Side-chain substitutions in a nanobody against dynein light chain Tctex-type 1

Target, dynein light chain Tctex-type 1: MTGMEEYHNGNEGSFNSEEADNIVKECIENVVGGDDYSQSQVNKWTASIVERCLTQLVKQGKPYKYIVTCAVMQKTGAGLHTANSCYWDTAMDGSCTVRWENRTMYCVVSVFAVAIA

Starting nanobody, numbered sequentially along the chain: ELQLVESGGGLVQAGGSLTVSCAASGFTGRILQMGWSRQAPGKERELVAAIDDDGDTNYADTVKGRFTISRDNAKNTLYLQMNSLKPEDTAMYYCAAIAIRRGGGTASTEYYWGQGTQVTVSG

The predicted pose of the binder on its target:
Amino acid sequence: MTGMEEYHNGNEGSFNSEEADNIVKECIENVVGGDDYSQSQVNKWTASIVERCLTQLVKQGKPYKYIVTCAVMQKTGAGLHTANSCYWDTAMDGSCTVRWENRTMYCVVSVFAVAIA
Amino acid sequence: ELQLVESGGGLVQAGGSLTVSCAASGFTGRILQMGWSRQAPGKERELVAAIDDDGDTNYADTVKGRFTISRDNAKNTLYLQMNSLKPEDTAMYYCAAIAIRRGGGTASTEYYWGQGTQVTVSG
Repeated sequence: MTGMEEYHNGNEGSFNSEEADNIVKECIENVVGGDDYSQSQVNKWTASIVERCLTQLVKQGKPYKYIVTCAVMQKTGAGLHTANSCYWDTAMDGSCTVRWENRTMYCVVSVFAVAIA
Repeated sequence: ELQLVESGGGLVQAGGSLTVSCAASGFTGRILQMGWSRQAPGKERELVAAIDDDGDTNYADTVKGRFTISRDNAKNTLYLQMNSLKPEDTAMYYCAAIAIRRGGGTASTEYYWGQGTQVTVSG
């Protein structure tokens, strides 16, 4: 609801990618922490990360609809490269991608924020 | 799909009290926030009150101290207790919710609105 309040107050709607980046990093750490890659846990981890990210992003009170994606990949010597492309309002909409890793895995989270008109 | 149904609106005299309710049903996701907005004839819709899933509340300045938002999680019902009502509070009151939609490794927020319940304050 704070997002709806911000919209009514007429706040500048520019997306703060640094704040979102920090939220995402903390969400990843809280879910996977210091664990090694685990095939039995990875589905639970991805679900938890996206839910925690959405919960924290909504609490910022900014007038956005959010989409969050999460991918976890075991480190096996193969590289991982990702890209995103969006057609939207560049003045109002925003995104960030966090590429996190530990010794055994990569975790890539993308946040897309679409301003509520 | 999440459905929101408001009830409890009606006619009340200035200085009186009224409680409006919003029943949530049919959802398959997690509700992150619920709230009330209102729209008077000829005016823009305005946020009145909100409550998030950990119980934090927020109120418009025009209703602080007079209105109380609350949520009964067991019944999936949102309430707005309105006290010390003024003619300026006359409006259609809409329930709203922000919920999570999930699909595989992706999640998004979705916004839901009810059809509204009329509150009329006379005098």

All structures and effects on binding described here were computed rather than measured.

Step 1. T109L was assessed, and the verdict was a predicted loss. In the binder's CDR3 loop, Thr109 had paired backbone to backbone with Tyr66 on a target strand, and its hydroxyl had also hydrogen-bonded to that backbone. Leucine has no hydroxyl, which may explain why the variant could not be placed reliably. The starting sequence remained the working design.

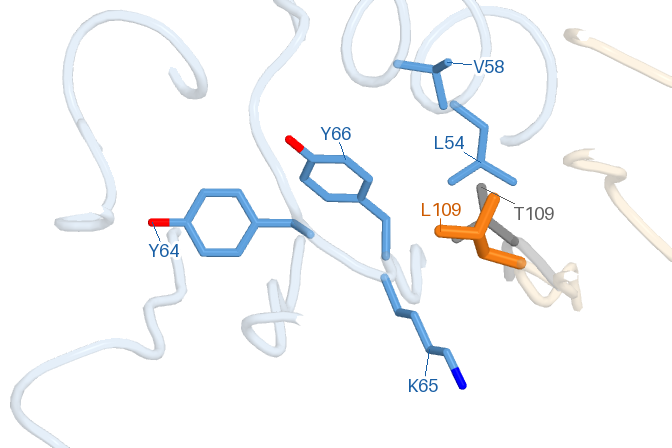
T109L laid onto the earlier design's pose, with the old side chain in gray, the new one in orange, and target residues including Leu54 and Tyr66 in blue. Here and below, any dashes link polar atoms that lie close in one sampled model; only those that persist from model to model count as bonds in the text.

Step 2. The L32H substitution hurt predicted binding. Leu32 in CDR1 had rested against Leu54, Thr55 and Val58 on a target helix. The more polar histidine was probably a poor match for this largely nonpolar patch. The variant had no dependable binding mode and was dropped.

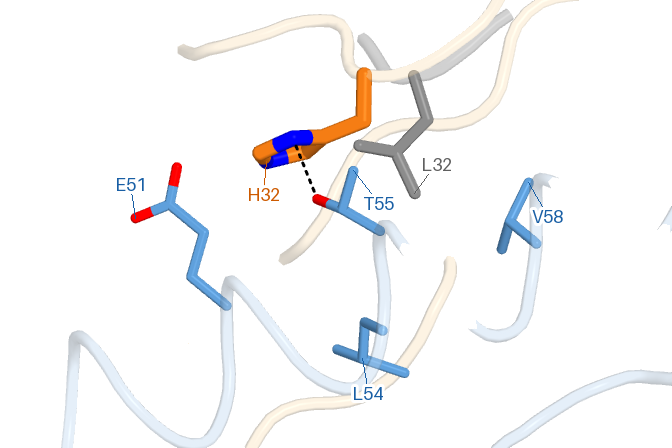
L32H beside target Leu54, Thr55 and Val58.

Step 3. With Q33Y, the modelled interaction lost strength against the working design. Gln33 in CDR1 had lain against target Val58. A rigid aromatic ring may have fitted there less easily than a flexible chain, although the variant's placement was too uncertain to show this. Glutamine stayed.

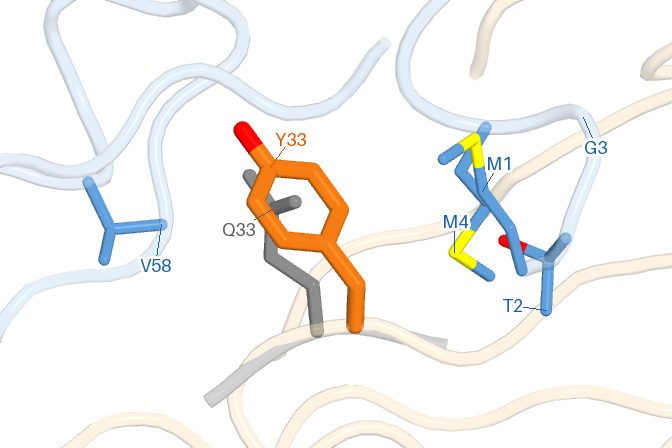
Q33Y with target Met1 to Met4 and Val58.

Step 4. I98M compromised predicted affinity and was set aside. Ile98 in CDR3 had touched both Met4, near the target's amino terminus, and Val58 on its helix. Methionine is also hydrophobic, yet it yielded no well-defined complex, suggesting that the compact, branched shape of isoleucine mattered.

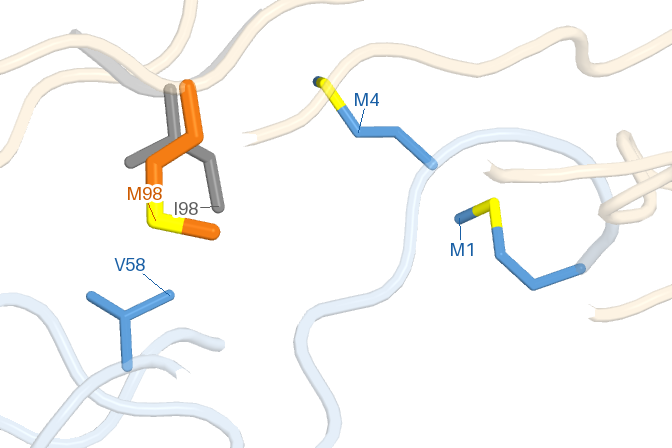
I98M near target Met1, Met4 and Val58.

Step 5. For A107F, the computed verdict was a loss. The binder's Ala107 had contacted target Val50 while its backbone paired with target Val68. A phenyl ring may have been hard to accommodate where strand and helix lie so close, but no trustworthy structure emerged to confirm it. Alanine was retained.

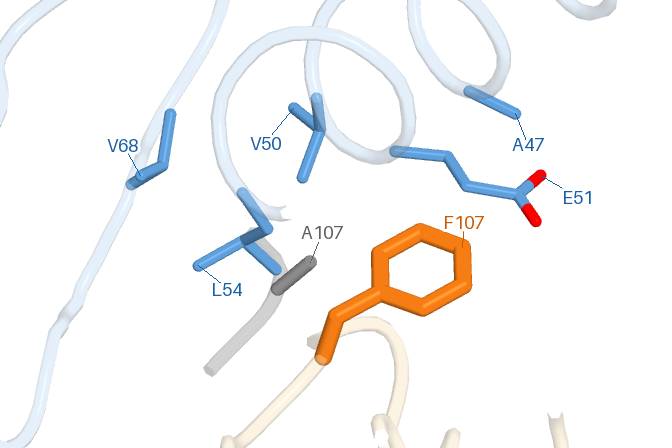
A107F among target Val50, Glu51, Leu54 and Val68.

Step 6. Together, G105D and T106G hurt predicted binding. The original CDR3 residues had only brushed the target strand around Val68 and Thr69, so their contacts did not explain the loss. Moving a glycine could have altered the loop's preferred shape. The variant's position was unresolved, and neither substitution was kept.

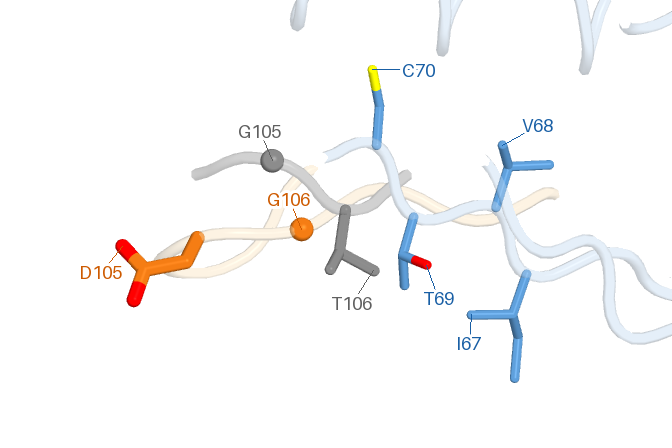
G105D and T106G along target Ile67 to Cys70.

Step 7. The variant carrying A50W, A107V and S108M made a weaker modelled interaction than the working design. Binder Ala50 had made no consistent contact, whereas Ala107 and Ser108 had lain against target Val50 and Ile67, respectively. All three side chains grew, and without a reliable complex the loss could not be assigned to any one. The set was discarded.

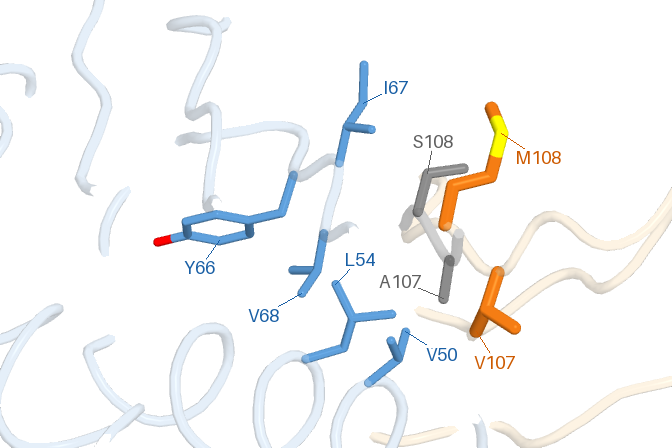
A107V and S108M near target Val50, Ile67 and Val68.

Step 8. R30K and Q33K greatly boosted predicted affinity. Binder Lys30 preserved the arginine's salt bridge to target Glu51 and also lay against that residue. Lys33 kept the glutamine's contact with target Val58, while adding contact with Met4 and a salt bridge to Glu6. Lysine suits such a site, offering a hydrocarbon stem to nonpolar neighbours and a charged tip to an acid. Elsewhere, binder Ser37, Asn58 and Trp113 gained contacts with target Gly3, Glu6 and Thr2, respectively. A better hold on the target's amino terminus was a plausible cause, though neither substitution was tried alone. Both entered the working design.

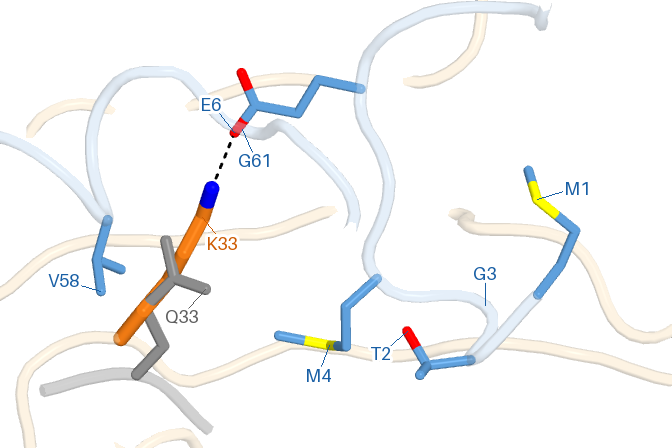
Q33K with target residues including Met4, Glu6 and Val58.

Step 9. D56N and T106N were evaluated together, and the prediction was neutral. Binder position 56 gave up a marginal contact with target Lys59, and Asn106 only grazed target Val68 and Thr69, where threonine had sat against Thr69. Binder Arg102 also lost its hydrogen bond to the backbone of target Ala47. These contacts apparently contributed little, and the working design was left unchanged.

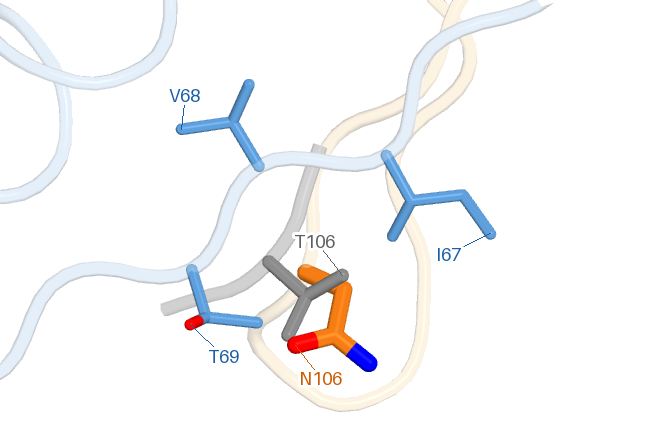
T106N beside target Ile67, Val68 and Thr69.

Step 10. L32Y severely hurt predicted binding and was rejected. The binder's leucine had still covered target Leu54, Thr55 and Val58, whereas tyrosine left no convincing arrangement of the two proteins. Taken with the histidine result, this suggested that the helical patch accepted an aliphatic side chain more readily than a ring bearing polar atoms.

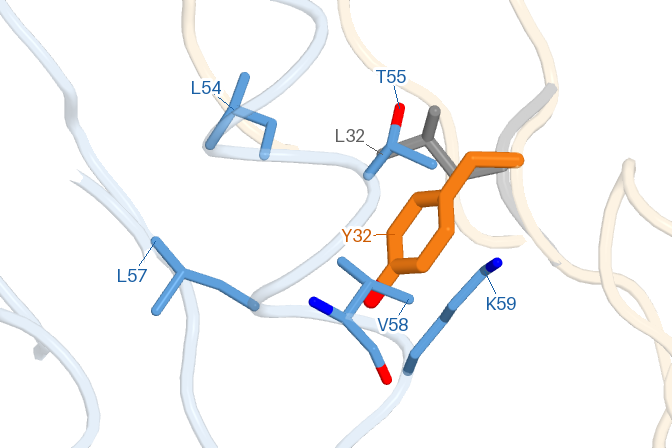
L32Y laid onto the earlier design's pose, near target Leu54, Thr55 and Val58.

Step 11. With D52Y, the modelled interaction gained strength over the working design. Asp52 in CDR2 had contacted target Lys59. Tyrosine kept that contact, extended onto target Val58 and hydrogen-bonded to Glu6, so it probably helped by supplying both a broad surface and a hydroxyl. Binder Asp56 also gained a salt bridge to target Lys59, while binder Arg102 lost its bond to target Ala47. Tyr52 was carried forward.

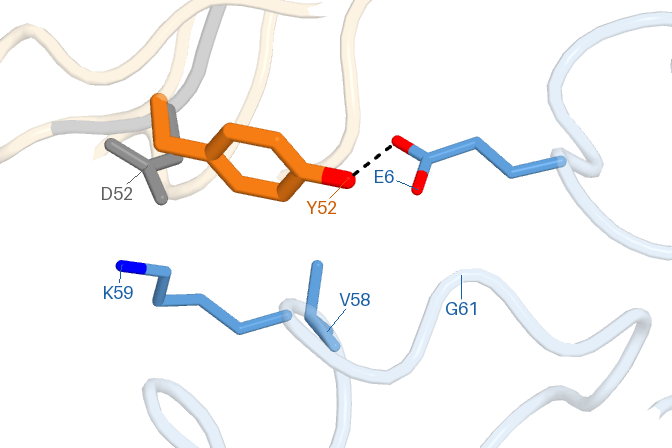
D52Y with target Glu6, Val58, Lys59 and Gly61.

Step 12. The combination of I100L, R102G and S108Y boosted predicted affinity. Like their predecessors, binder Leu100 lay against target Glu51 and Leu54, and Tyr108 against target Ile67. Neither arginine nor glycine at position 102 made a lasting contact, and binder Thr109 lost a contact with target Leu54. The contacts thus offered no clear explanation, although tyrosine may have covered the nonpolar Ile67 more fully than serine. All three substitutions were adopted.

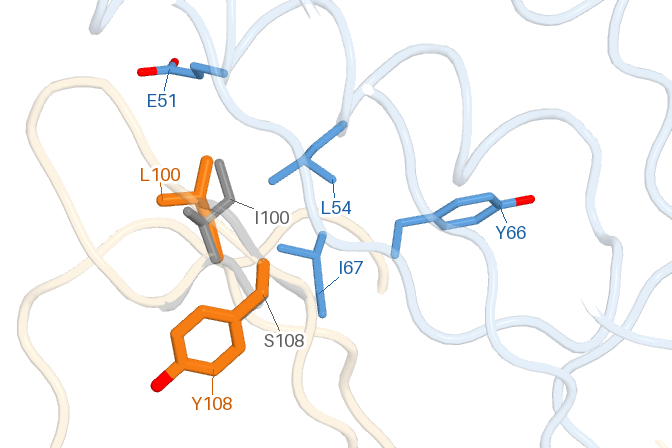
I100L and S108Y near target Glu51, Leu54, Tyr66 and Ile67.

Step 13. For Y52L, E110R and Y111Q, the computed verdict was a large loss. Binder Leu52 touched target Lys59 but no longer Glu6 or Val58. The charge reversal at position 110 removed a salt bridge to target Lys65. Binder Tyr111 had contacted target Met4, Lys65 and Ile116 and bonded to the backbone of Tyr64, whereas glutamine merely skimmed Gly3 and Met4. Binder Lys33, Ser37 and Arg45 also lost contacts with the target's amino-terminal segment. Each substitution could have contributed, and none was kept.

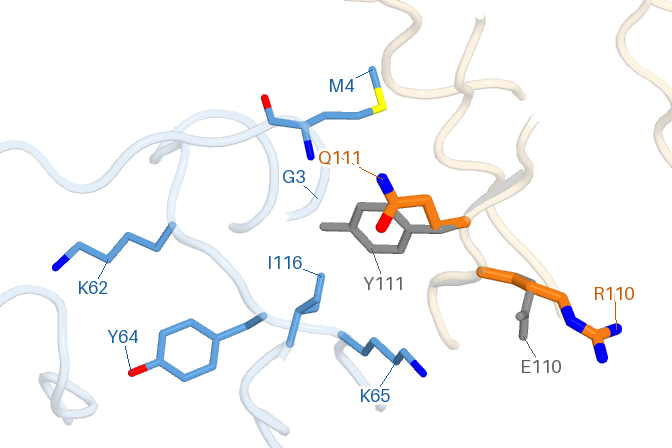
E110R and Y111Q with target Met4, Tyr64, Lys65 and Ile116.

Step 14. L32V, G105S and A107M were jointly neutral for predicted binding. Binder Val32 held target Thr55 and Val58 but no longer reached Leu54. Ser105 and Met107 preserved the backbone pairing with target Cys70 and Val68, and the methionine touched Glu51 as well as Val50. Position 107 therefore seemed able to house a longer, flexible chain, although gains and losses may have cancelled. The working design stood.

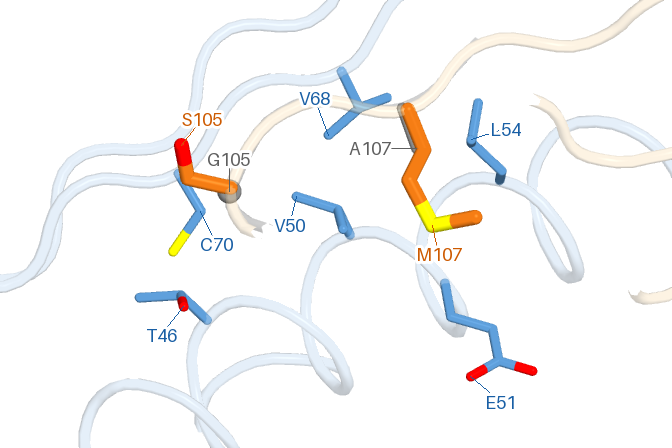
G105S and A107M near target Val50, Glu51, Val68 and Cys70.

Step 15. With K33L, I98L and Y108S, the modelled interaction became far weaker than that of the working design. Leucine could not reproduce the salt bridge from binder Lys33 to target Glu6. The other substitutions reshaped the side chain facing target Met4 and Val58 and removed the ring beside Ile67. No credible complex was available to separate these effects, and the variant was dropped.

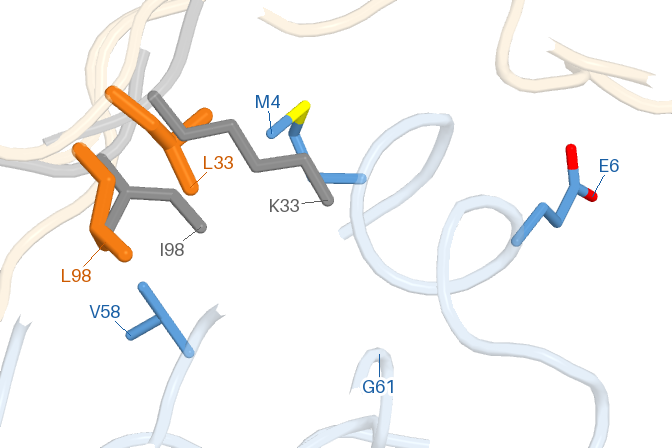
K33L and I98L with target Met4, Glu6 and Val58.

Step 16. I98K, A107V and T109F sharply compromised predicted affinity and were not retained. Lysine brought a charge to a binder position facing the nonpolar target residues Met4 and Val58. Valine added branching beside target Val50, and phenylalanine removed the hydroxyl that had bonded to target Tyr66. Any of these could have been responsible, and the binding geometry remained uncertain.

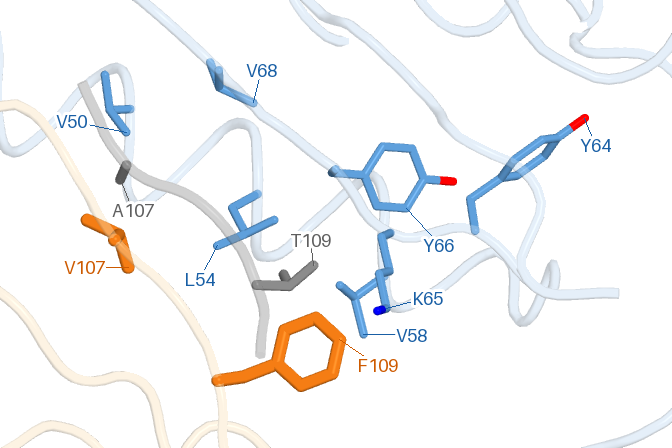
A107V and T109F near target Val50, Leu54, Tyr66 and Val68.

Step 17. G104D, Y108S and Y111D were assessed, and the verdict was a large predicted loss. The backbone of binder Asp104 gained a hydrogen bond to target Thr46, and Ser108 still met target Ile67. Asp111, however, lost the tyrosine's contacts with target Met4 and Tyr64 and scarcely reached Lys65 and Ile116. As in step 13, this pointed to Tyr111 without isolating it. The set was rejected.

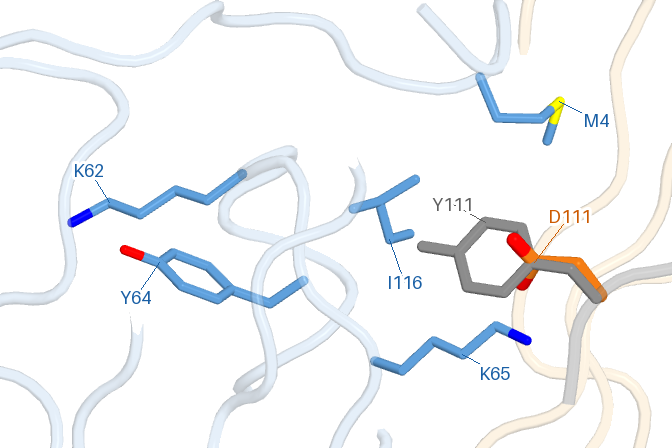
Y111D among target Met4, Tyr64, Lys65 and Ile116.

The best design overall was the one reached in step 12. It carried R30K, Q33K, D52Y, I100L, R102G and S108Y, had a confidently modelled interface, and was predicted to bind far better than the starting nanobody.

Final sequence: ELQLVESGGGLVQAGGSLTVSCAASGFTGKILKMGWSRQAPGKERELVAAIYDDGDTNYADTVKGRFTISRDNAKNTLYLQMNSLKPEDTAMYYCAAIALRGGGGTAYTEYYWGQGTQVTVSG

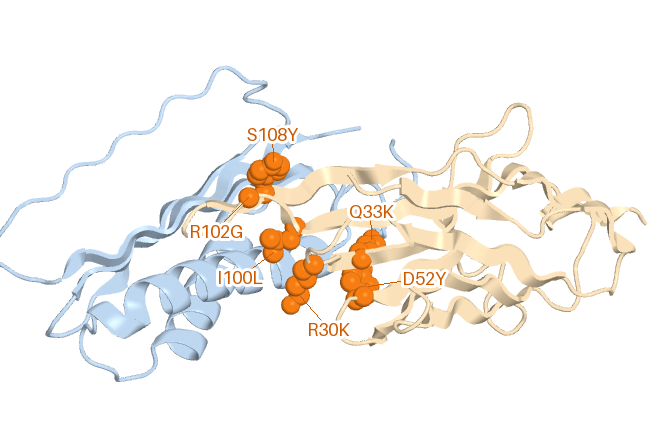
The whole final complex, with the target in pale blue, the binder in pale orange and the side chains that differ from the start as orange spheres.

The predictions favored a binder that engaged the target's strand, helix and amino-terminal segment together. Along the strand, binder residues 105, 107 and 109 paired with the backbone of target Cys70, Val68 and Tyr66. The preferred side chains nearby were threonine at 109 for its hydroxyl, glutamate at 110 opposite target Lys65, and tyrosines at 108 and 111 for their broad surfaces, although the evidence for the last three came from combined substitutions.

On the helix, the predictions favored branched aliphatic residues at binder positions 32, 98 and 100 over target Leu54 and Val58. Complementary charges flanked this patch, with binder Lys30 facing target Glu51, and binder Asp54 and Asp56 facing target Lys59. Binder Lys33 and Tyr52 each linked target Val58 to Glu6, while framework residues held the target's Thr2 to Met4.

The predictions disfavored histidine or tyrosine at binder position 32, tyrosine at 33, methionine at 98, phenylalanine at 107 and leucine at 109, as well as the combinations that removed Lys33, Ile98 or Tyr111. Added bulk was favored where it extended an existing contact and met a polar partner, as with Tyr52, while leaving the aliphatic patch and the backbone pairing intact.